The target is the IS66 family insertion sequence element accessory protein TnpB, from Eubacteriales.

Target sequence: MKRFAEGASRIFLACRSTDFRKQISGLIATVTLNFKLDPYNSSYVFIFCNRRKDSIKVLRYDYNGFVLATKKLLDDMKFQWPRTPDEVKEITFQQVEWLLQGLEIERKCLKIWRSVI

Starting minibinder sequence: QPENDEGYTDEEEKGQEIVEFIVAARVVREQGKEDSDDSKRKFAKEEKKYVKKAKKLGLEKEVEEYLEKARKRWGQ

Co-folded model of the target and the binder:
């Protein structure tokens, strides 16, 4: 997943859940209509999460086609997907690393995770 | 609850994707002054393929309805 985004200039996260029955053409439409971003820019990477929060899809254009990579979490593990008023959020490579580790991308603080009690 | 798979046949799900892509391509052409010329050409090339499929499937009305909604959303 991280290597798939290697060489990208900008990484965009779909903040709302996405229907993963969508094919690449549906994801292209989402990027275009909802995010108002260019899906044919090969420097952009787009990350989507399903409603269950246990799977992500990563979409990137590479000049002659789109590459779509999927990561599915096992058991009852969930991604900590941000929820904001925006439909799309630009994130850093470090935030991708946190997301893949099951952490929140805005914060990396174990006290806050434990003190929500 | 899964969407589209439980309430649609494979043909209906494919049709929705075709409609969505055509609409995205048309919105870019109409409103995307700041988009690259390369992106516009790629949309137009793929749109031609999907328009043929939509016509074969009788989806022209669905395209027009979705396009009207998308224009309002894009224009704010």

All structures and binding outcomes here are computed, not measured.

## Mutant 1: S39Q

The binder's S39, in helix 2, hydrogen bonds to target D38. Carrying S39Q, the modelled complex appears about as stable as that of the starting design, which remains the current lead. Glutamine rests against D38 without the hydrogen bond, and binder E17 loses its bond to the target's G26 backbone. Neither bond seems essential.

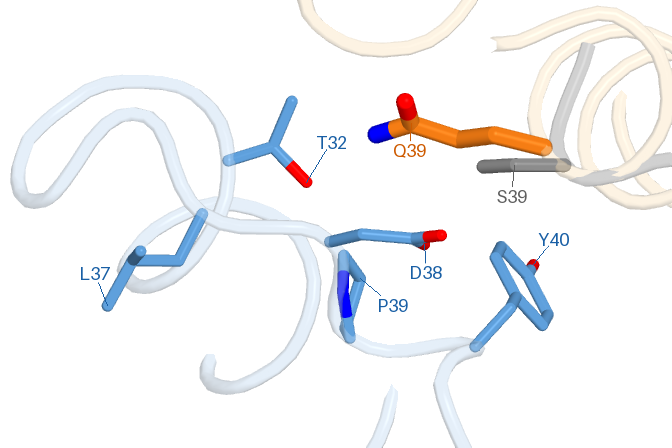
S39Q beside target T32, L37, D38, P39 and Y40, with the old side chain gray, the new one orange and target residues blue. Throughout, dashed lines are the polar contacts of just the one model drawn; the discussion ignores those that don't recur across predictions.

## Mutant 2: E17K

In helix 1, E17 lies against target K22, Q23 and G26, hydrogen bonding to S25 and the Q23 and G26 backbones. Bearing E17K, the binder is predicted to bind far less strongly, and the swap is dropped. No reliable bound structure emerges, but repulsion between the new lysine and target K22 is a plausible cause.

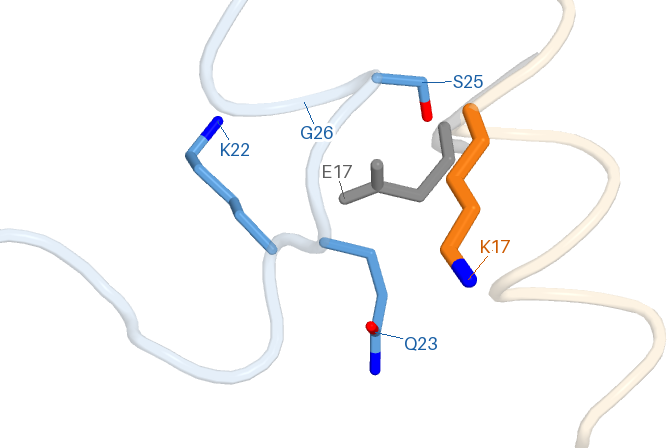
E17K with target K22, Q23, S25 and G26.

## Mutant 3: E13F

E13, also in helix 1, only grazes target R21. E13F is predicted to enhance affinity, and this mutant becomes the current lead. The ring lies against target D19, R21 and K22, probably covering the nonpolar stretches of these charged side chains. Binder Y8 and S36 gain backbone hydrogen bonds to target R21 and D38 respectively, and binder D10 gains a salt bridge to R21. Binder E17 loses its packing with target Q23 and its bond to S25.

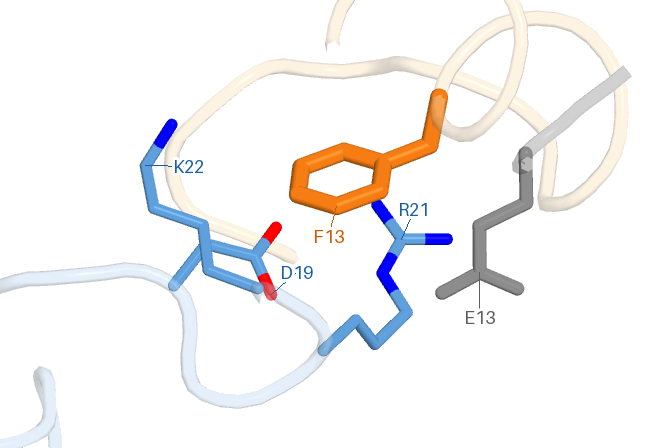
E13F with target D19, R21 and K22.

## Mutant 4: E46K and Y50W

Both swaps are in helix 2, where E46 brushes target Y40, and Y50 touches and hydrogen bonds to target S25. The mutant's affinity is estimated to be lower than the current lead's, so neither is kept. Both new side chains make only glancing contact with S25. Tryptophan's bulk or the charge reversal could be responsible, and the pair cannot separate them.

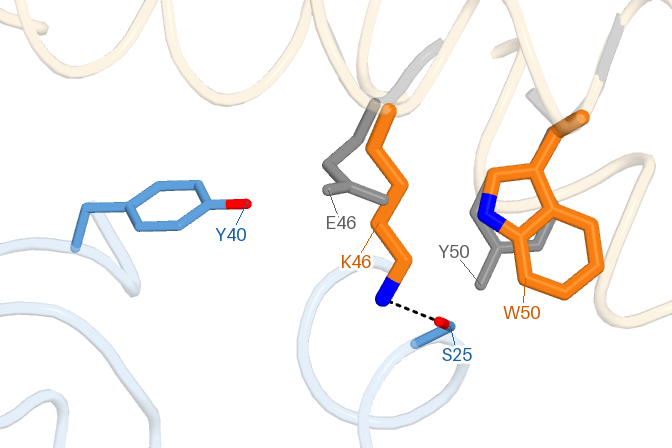
E46K and Y50W with target S25 and Y40.

## Mutant 5: Y50S

Y50S removes the helix 2 ring that reaches target S25. The predicted outcome is no real change in binding, and Y50 stays. Serine makes no lasting target contact, which suggests that the tyrosine's packing and hydrogen bond contribute little.

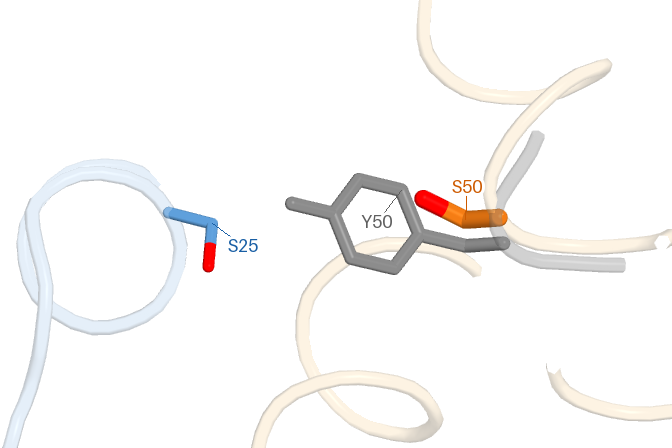
Y50S with target S25.

## Mutant 6: A24I

A24, in helix 1, sits against A29, T32 and L33 of a target helix. In the A24I mutant, computed binding is far weaker than in the current lead, so alanine stays. The binder cannot be placed with confidence. The two helices probably meet too closely here to admit a larger, branched side chain.

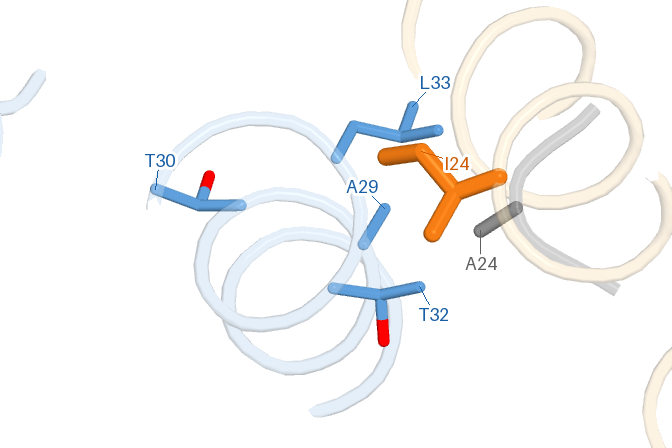
A24I laid onto the earlier design's pose, with target A29, T30, T32 and L33.

## Mutant 7: V23D and E34K

V23 in helix 1 rests on target L33, while the binder's loop residue E34 skims target K36 and D38. With V23D and E34K, the modelled complex appears far less stable, and both are set aside. There is no dependable structure to inspect. A carboxylate beside the nonpolar L33 would probably be costly, though E34K may share the blame.

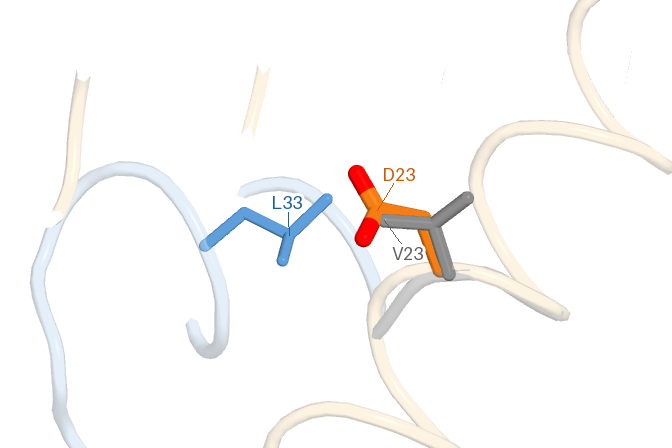
V23D with target L33.

## Mutant 8: D5Y and A24L

D5, in the binder's N-terminal loop, has no persistent target contact in the current lead, while A24 nestles against target A29, T32 and L33. Bearing D5Y and A24L, the binder is expected to bind much less strongly, and the pair is dropped. Its placement is uncertain. Crowding at position 24 would fit the A24I result, and this mutant says little about D5Y itself.

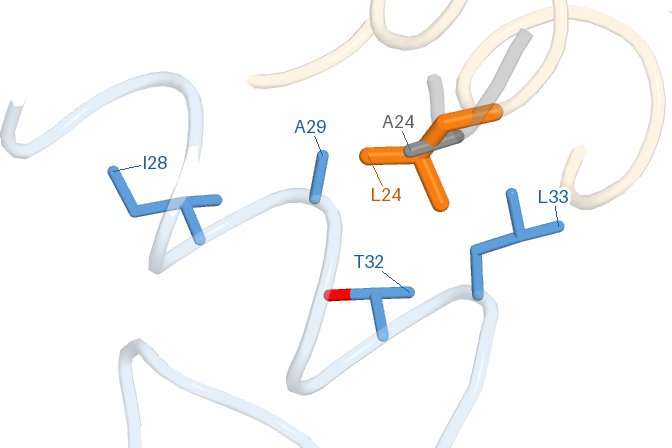
A24L with target I28, A29, T32 and L33.

## Mutant 9: E17M and D35F

Binder E17 now touches target K22 and G26 and bonds to the Q23 backbone. D35, in the loop after helix 1, sits against the like-charged target D38. Together, E17M and D35F are predicted to enhance affinity greatly, and both enter the current lead.

M17 touches only target K22, while F35 spreads across target T32, K36, L37 and D38. Replacing charge repulsion with broad packing is a likely benefit, though neither swap is isolated. The gain comes despite the loss of binder E20's salt bridge to target K22, binder K42's hydrogen bond to target Y61 and binder Y66's contact with target L33.

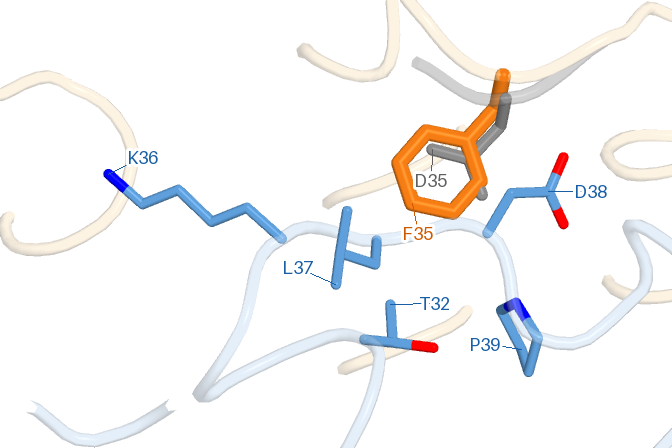
D35F with target T32, K36, L37, D38 and P39.

## Mutant 10: F35I

F35I replaces the loop ring covering target T32, K36, L37 and D38. Affinity is estimated to be lower than the current lead's, and F35 stays. Isoleucine reaches only D38, suggesting that this position needs a ring's breadth as well as nonpolar character.

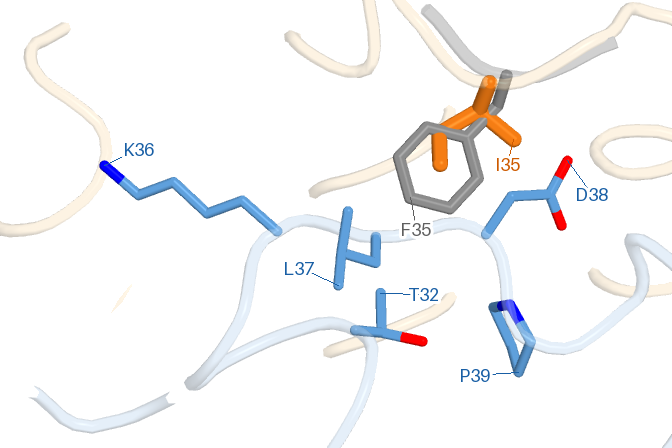
F35I with target T32, K36, L37, D38 and P39.

## Mutant 11: V23A

V23A shortens a helix 1 side chain that leans on target L33. The computed outcome is essentially unchanged binding, so V23 remains. Alanine hardly reaches L33, but binder Y66 regains contact with it and binder W74 gains a hydrogen bond to the target's T32 backbone, which may compensate.

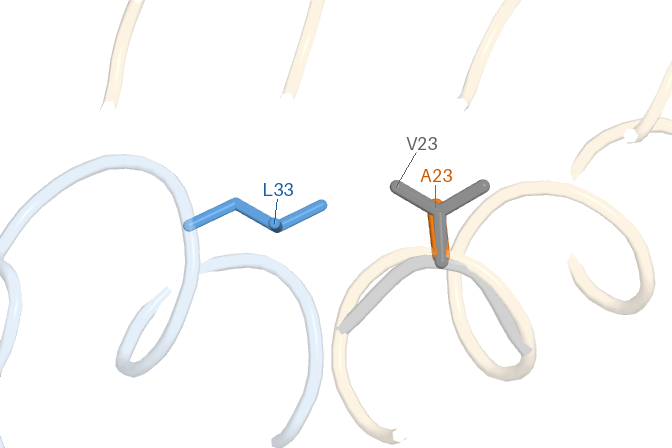
V23A with target L33.

## Mutant 12: A24L and S39D

Binder A24 fits against target A29, T32 and L33, while binder S39 bonds to target D38 and touches Y40. With A24L and S39D, predicted binding is far weaker than in the current lead, and neither is retained. As with every enlargement of A24, no trustworthy structure results, again suggesting crowding. Aspartate near target D38 may add repulsion.

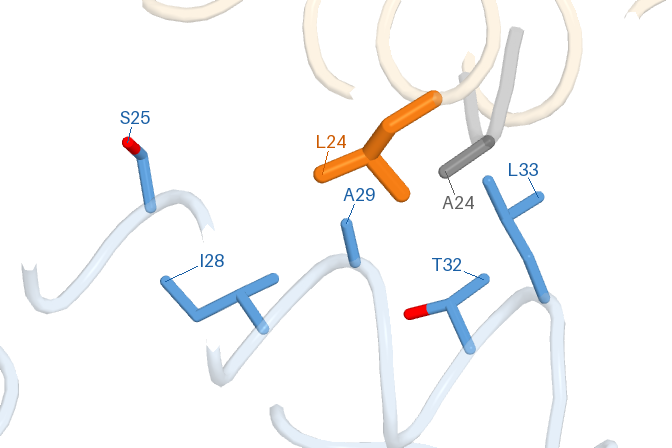
A24L with target S25, I28, A29, T32 and L33.

## Mutant 13: D5Y

D5Y now comes alone, replacing the loop aspartate that has no settled target contact. With this swap, the modelled complex appears more stable, and the mutant becomes the current lead. Y5 lies against target D19 and K22, and its backbone hydrogen bonds to R21, probably anchoring the loop beside binder F13. This points to A24L as the problem in mutant 8.

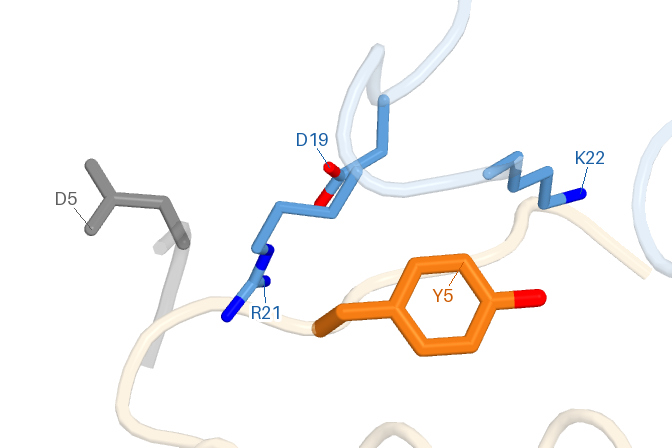
D5Y with target D19, R21 and K22, the old binder laid onto the new pose.

## Mutant 14: E3H and F35Y

E3, in the binder's N-terminal loop, forms a salt bridge with target K22, and binder F35 covers target T32, K36, L37 and D38. Bearing E3H and F35Y, the binder is predicted to bind with similar strength, so the current lead stands. H3 makes no stable contact. Y35 leaves target T32 and K36 but hydrogen bonds to the L37 backbone, and binder Y5 gains a bond to target K22. These changes may offset one another.

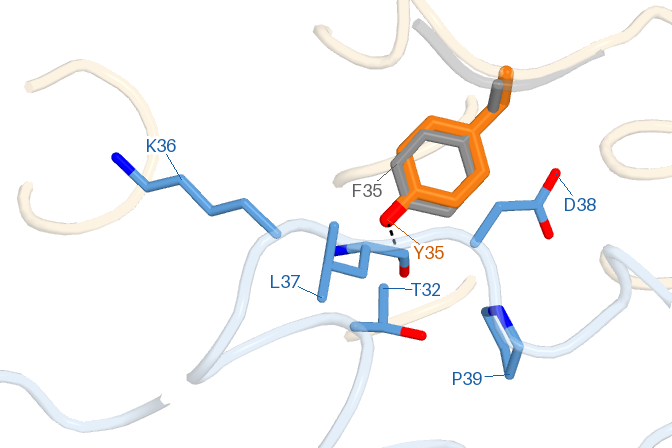
F35Y with target T32, K36, L37, D38 and P39.

## Mutant 15: F35Y and W74Y

The same loop swap is paired with W74Y in helix 3, where W74 touches target T32 and K36 and hydrogen bonds to the T32 and L33 backbones. The pair is predicted to preserve affinity and is not adopted. Y35 repeats its trade of packing for a hydrogen bond. Y74 keeps only target K36, bonding to it through its own backbone, and binder Y50 settles against target S25. Both positions seem to tolerate another aromatic.

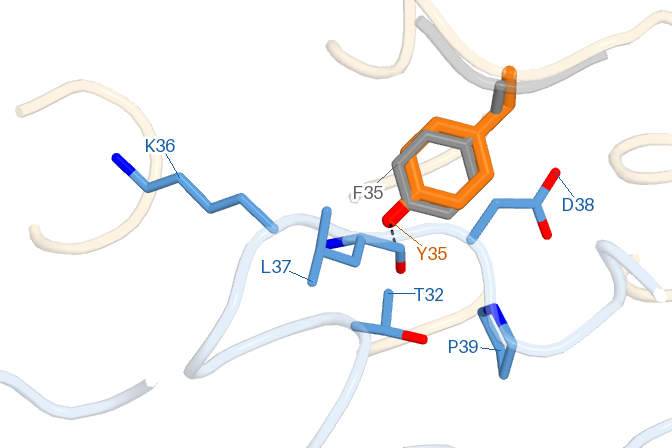
F35Y beside target T32, K36, L37, D38 and P39.

## Mutant 16: Y8W and R71L

The binder's loop residue Y8 bonds through its backbone to target R21, while R71 in helix 3 has no regular target partner. With Y8W and R71L, estimated affinity is close to that of the current lead, which stays. W8 keeps the backbone bond and L71 remains unengaged, so these side chains probably matter little. Binder E6 gains a salt bridge to target R51, and binder W74 loses its bond to target L33.

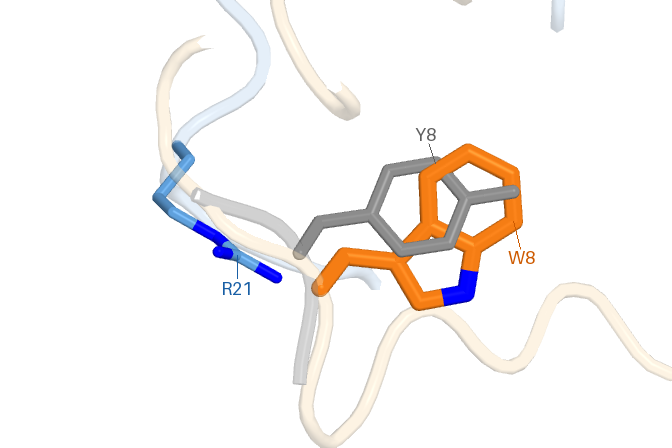
Y8W with target R21.

## Mutant 17: F35Y and S39I

Binder F35 spans target T32 and K36 through D38, and nearby binder S39 bonds to D38 and touches target Y40. The predicted outcome of F35Y with S39I is a loss of binding, and both are dropped.

I39 touches target D38 and Y40 without the hydrogen bond. Y35 bonds to the target's L37 backbone but packs only against D38. Binder K42 loses contact with target Y61, and binder W74 its bond to target L33. Since F35Y is tolerated in other pairs, S39I is the likelier cause. S39Q also gives up the hydrogen bond at no evident cost, so isoleucine's branched, nonpolar shape may be what disturbs this area.

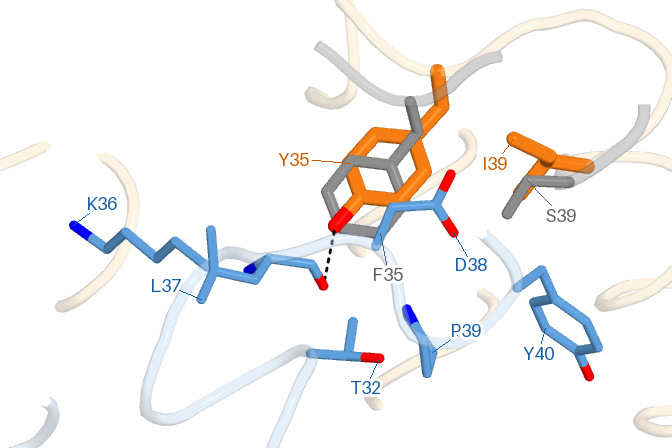
F35Y and S39I with target T32, K36, L37, D38, P39 and Y40.

## Mutant 18: W74Y

W74Y alone replaces the helix 3 tryptophan that engages target T32, L33 and K36. Computed binding is about as strong as in the current lead, so W74 stays. Y74 again touches target K36 and bonds to it through its own backbone, while binder Y50 adds packing against target S25. These contacts may make up for the tryptophan's.

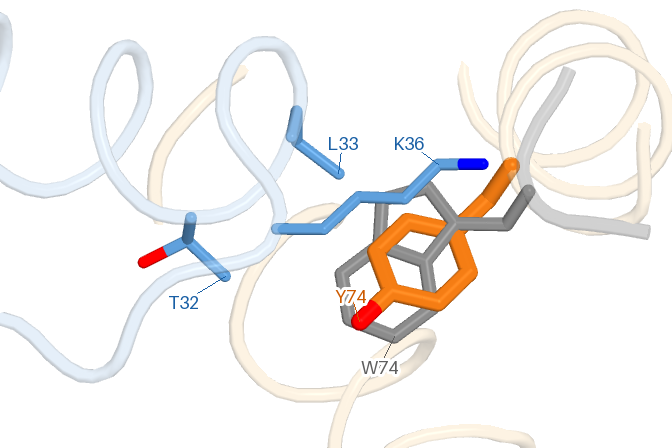
W74Y with target T32, L33 and K36.

## What this target wants

The best design carries D5Y, E13F, E17M and D35F. It is predicted to bind far better than the start, with a confidently modelled interface.

Final sequence: QPENYEGYTDEEFKGQMIVEFIVAARVVREQGKEFSDDSKRKFAKEEKKYVKKAKKLGLEKEVEEYLEKARKRWGQ

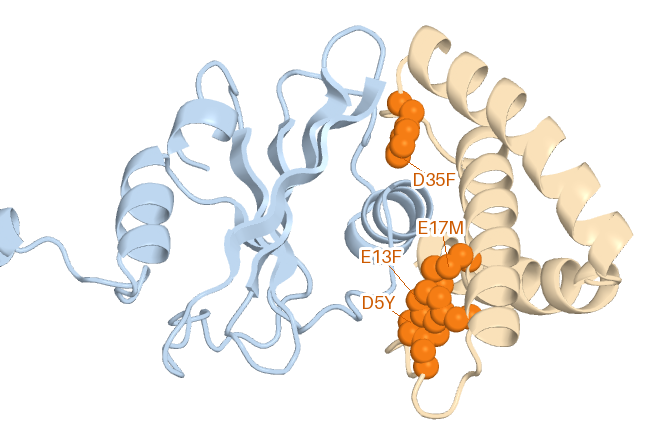
The whole final complex, with the target pale blue, the binder pale orange and the side chains changed by D5Y, E13F, E17M and D35F as orange spheres.

The predictions favor a close nonpolar fit along the target helix, flanked by aromatic rings on the target's loops. At the center, binder F21, V23, A24, V27 and F43 cover target I28, A29, T32 and L33. Alanine is favored at 24 and tolerated at 23, while the other three positions are untested.

On one flank, binder Y5 and F13 cover the target's D19, R21 and K22 loop, with binder M17 alongside. On the other, target K36 through D38 favor phenylalanine at binder position 35, with tyrosine apparently acceptable. Position 74 takes tryptophan or tyrosine, and position 39 suits a neutral polar residue such as serine or glutamine. Individual hydrogen bonds often appear expendable.

In the binder, the predictions argue against bulk at 24, lysine at 17 and isoleucine at 35. Less certainly, since the evidence comes from paired swaps, they also disfavor aspartate at 23, 35 or 39, isoleucine at 39, and E46K combined with Y50W.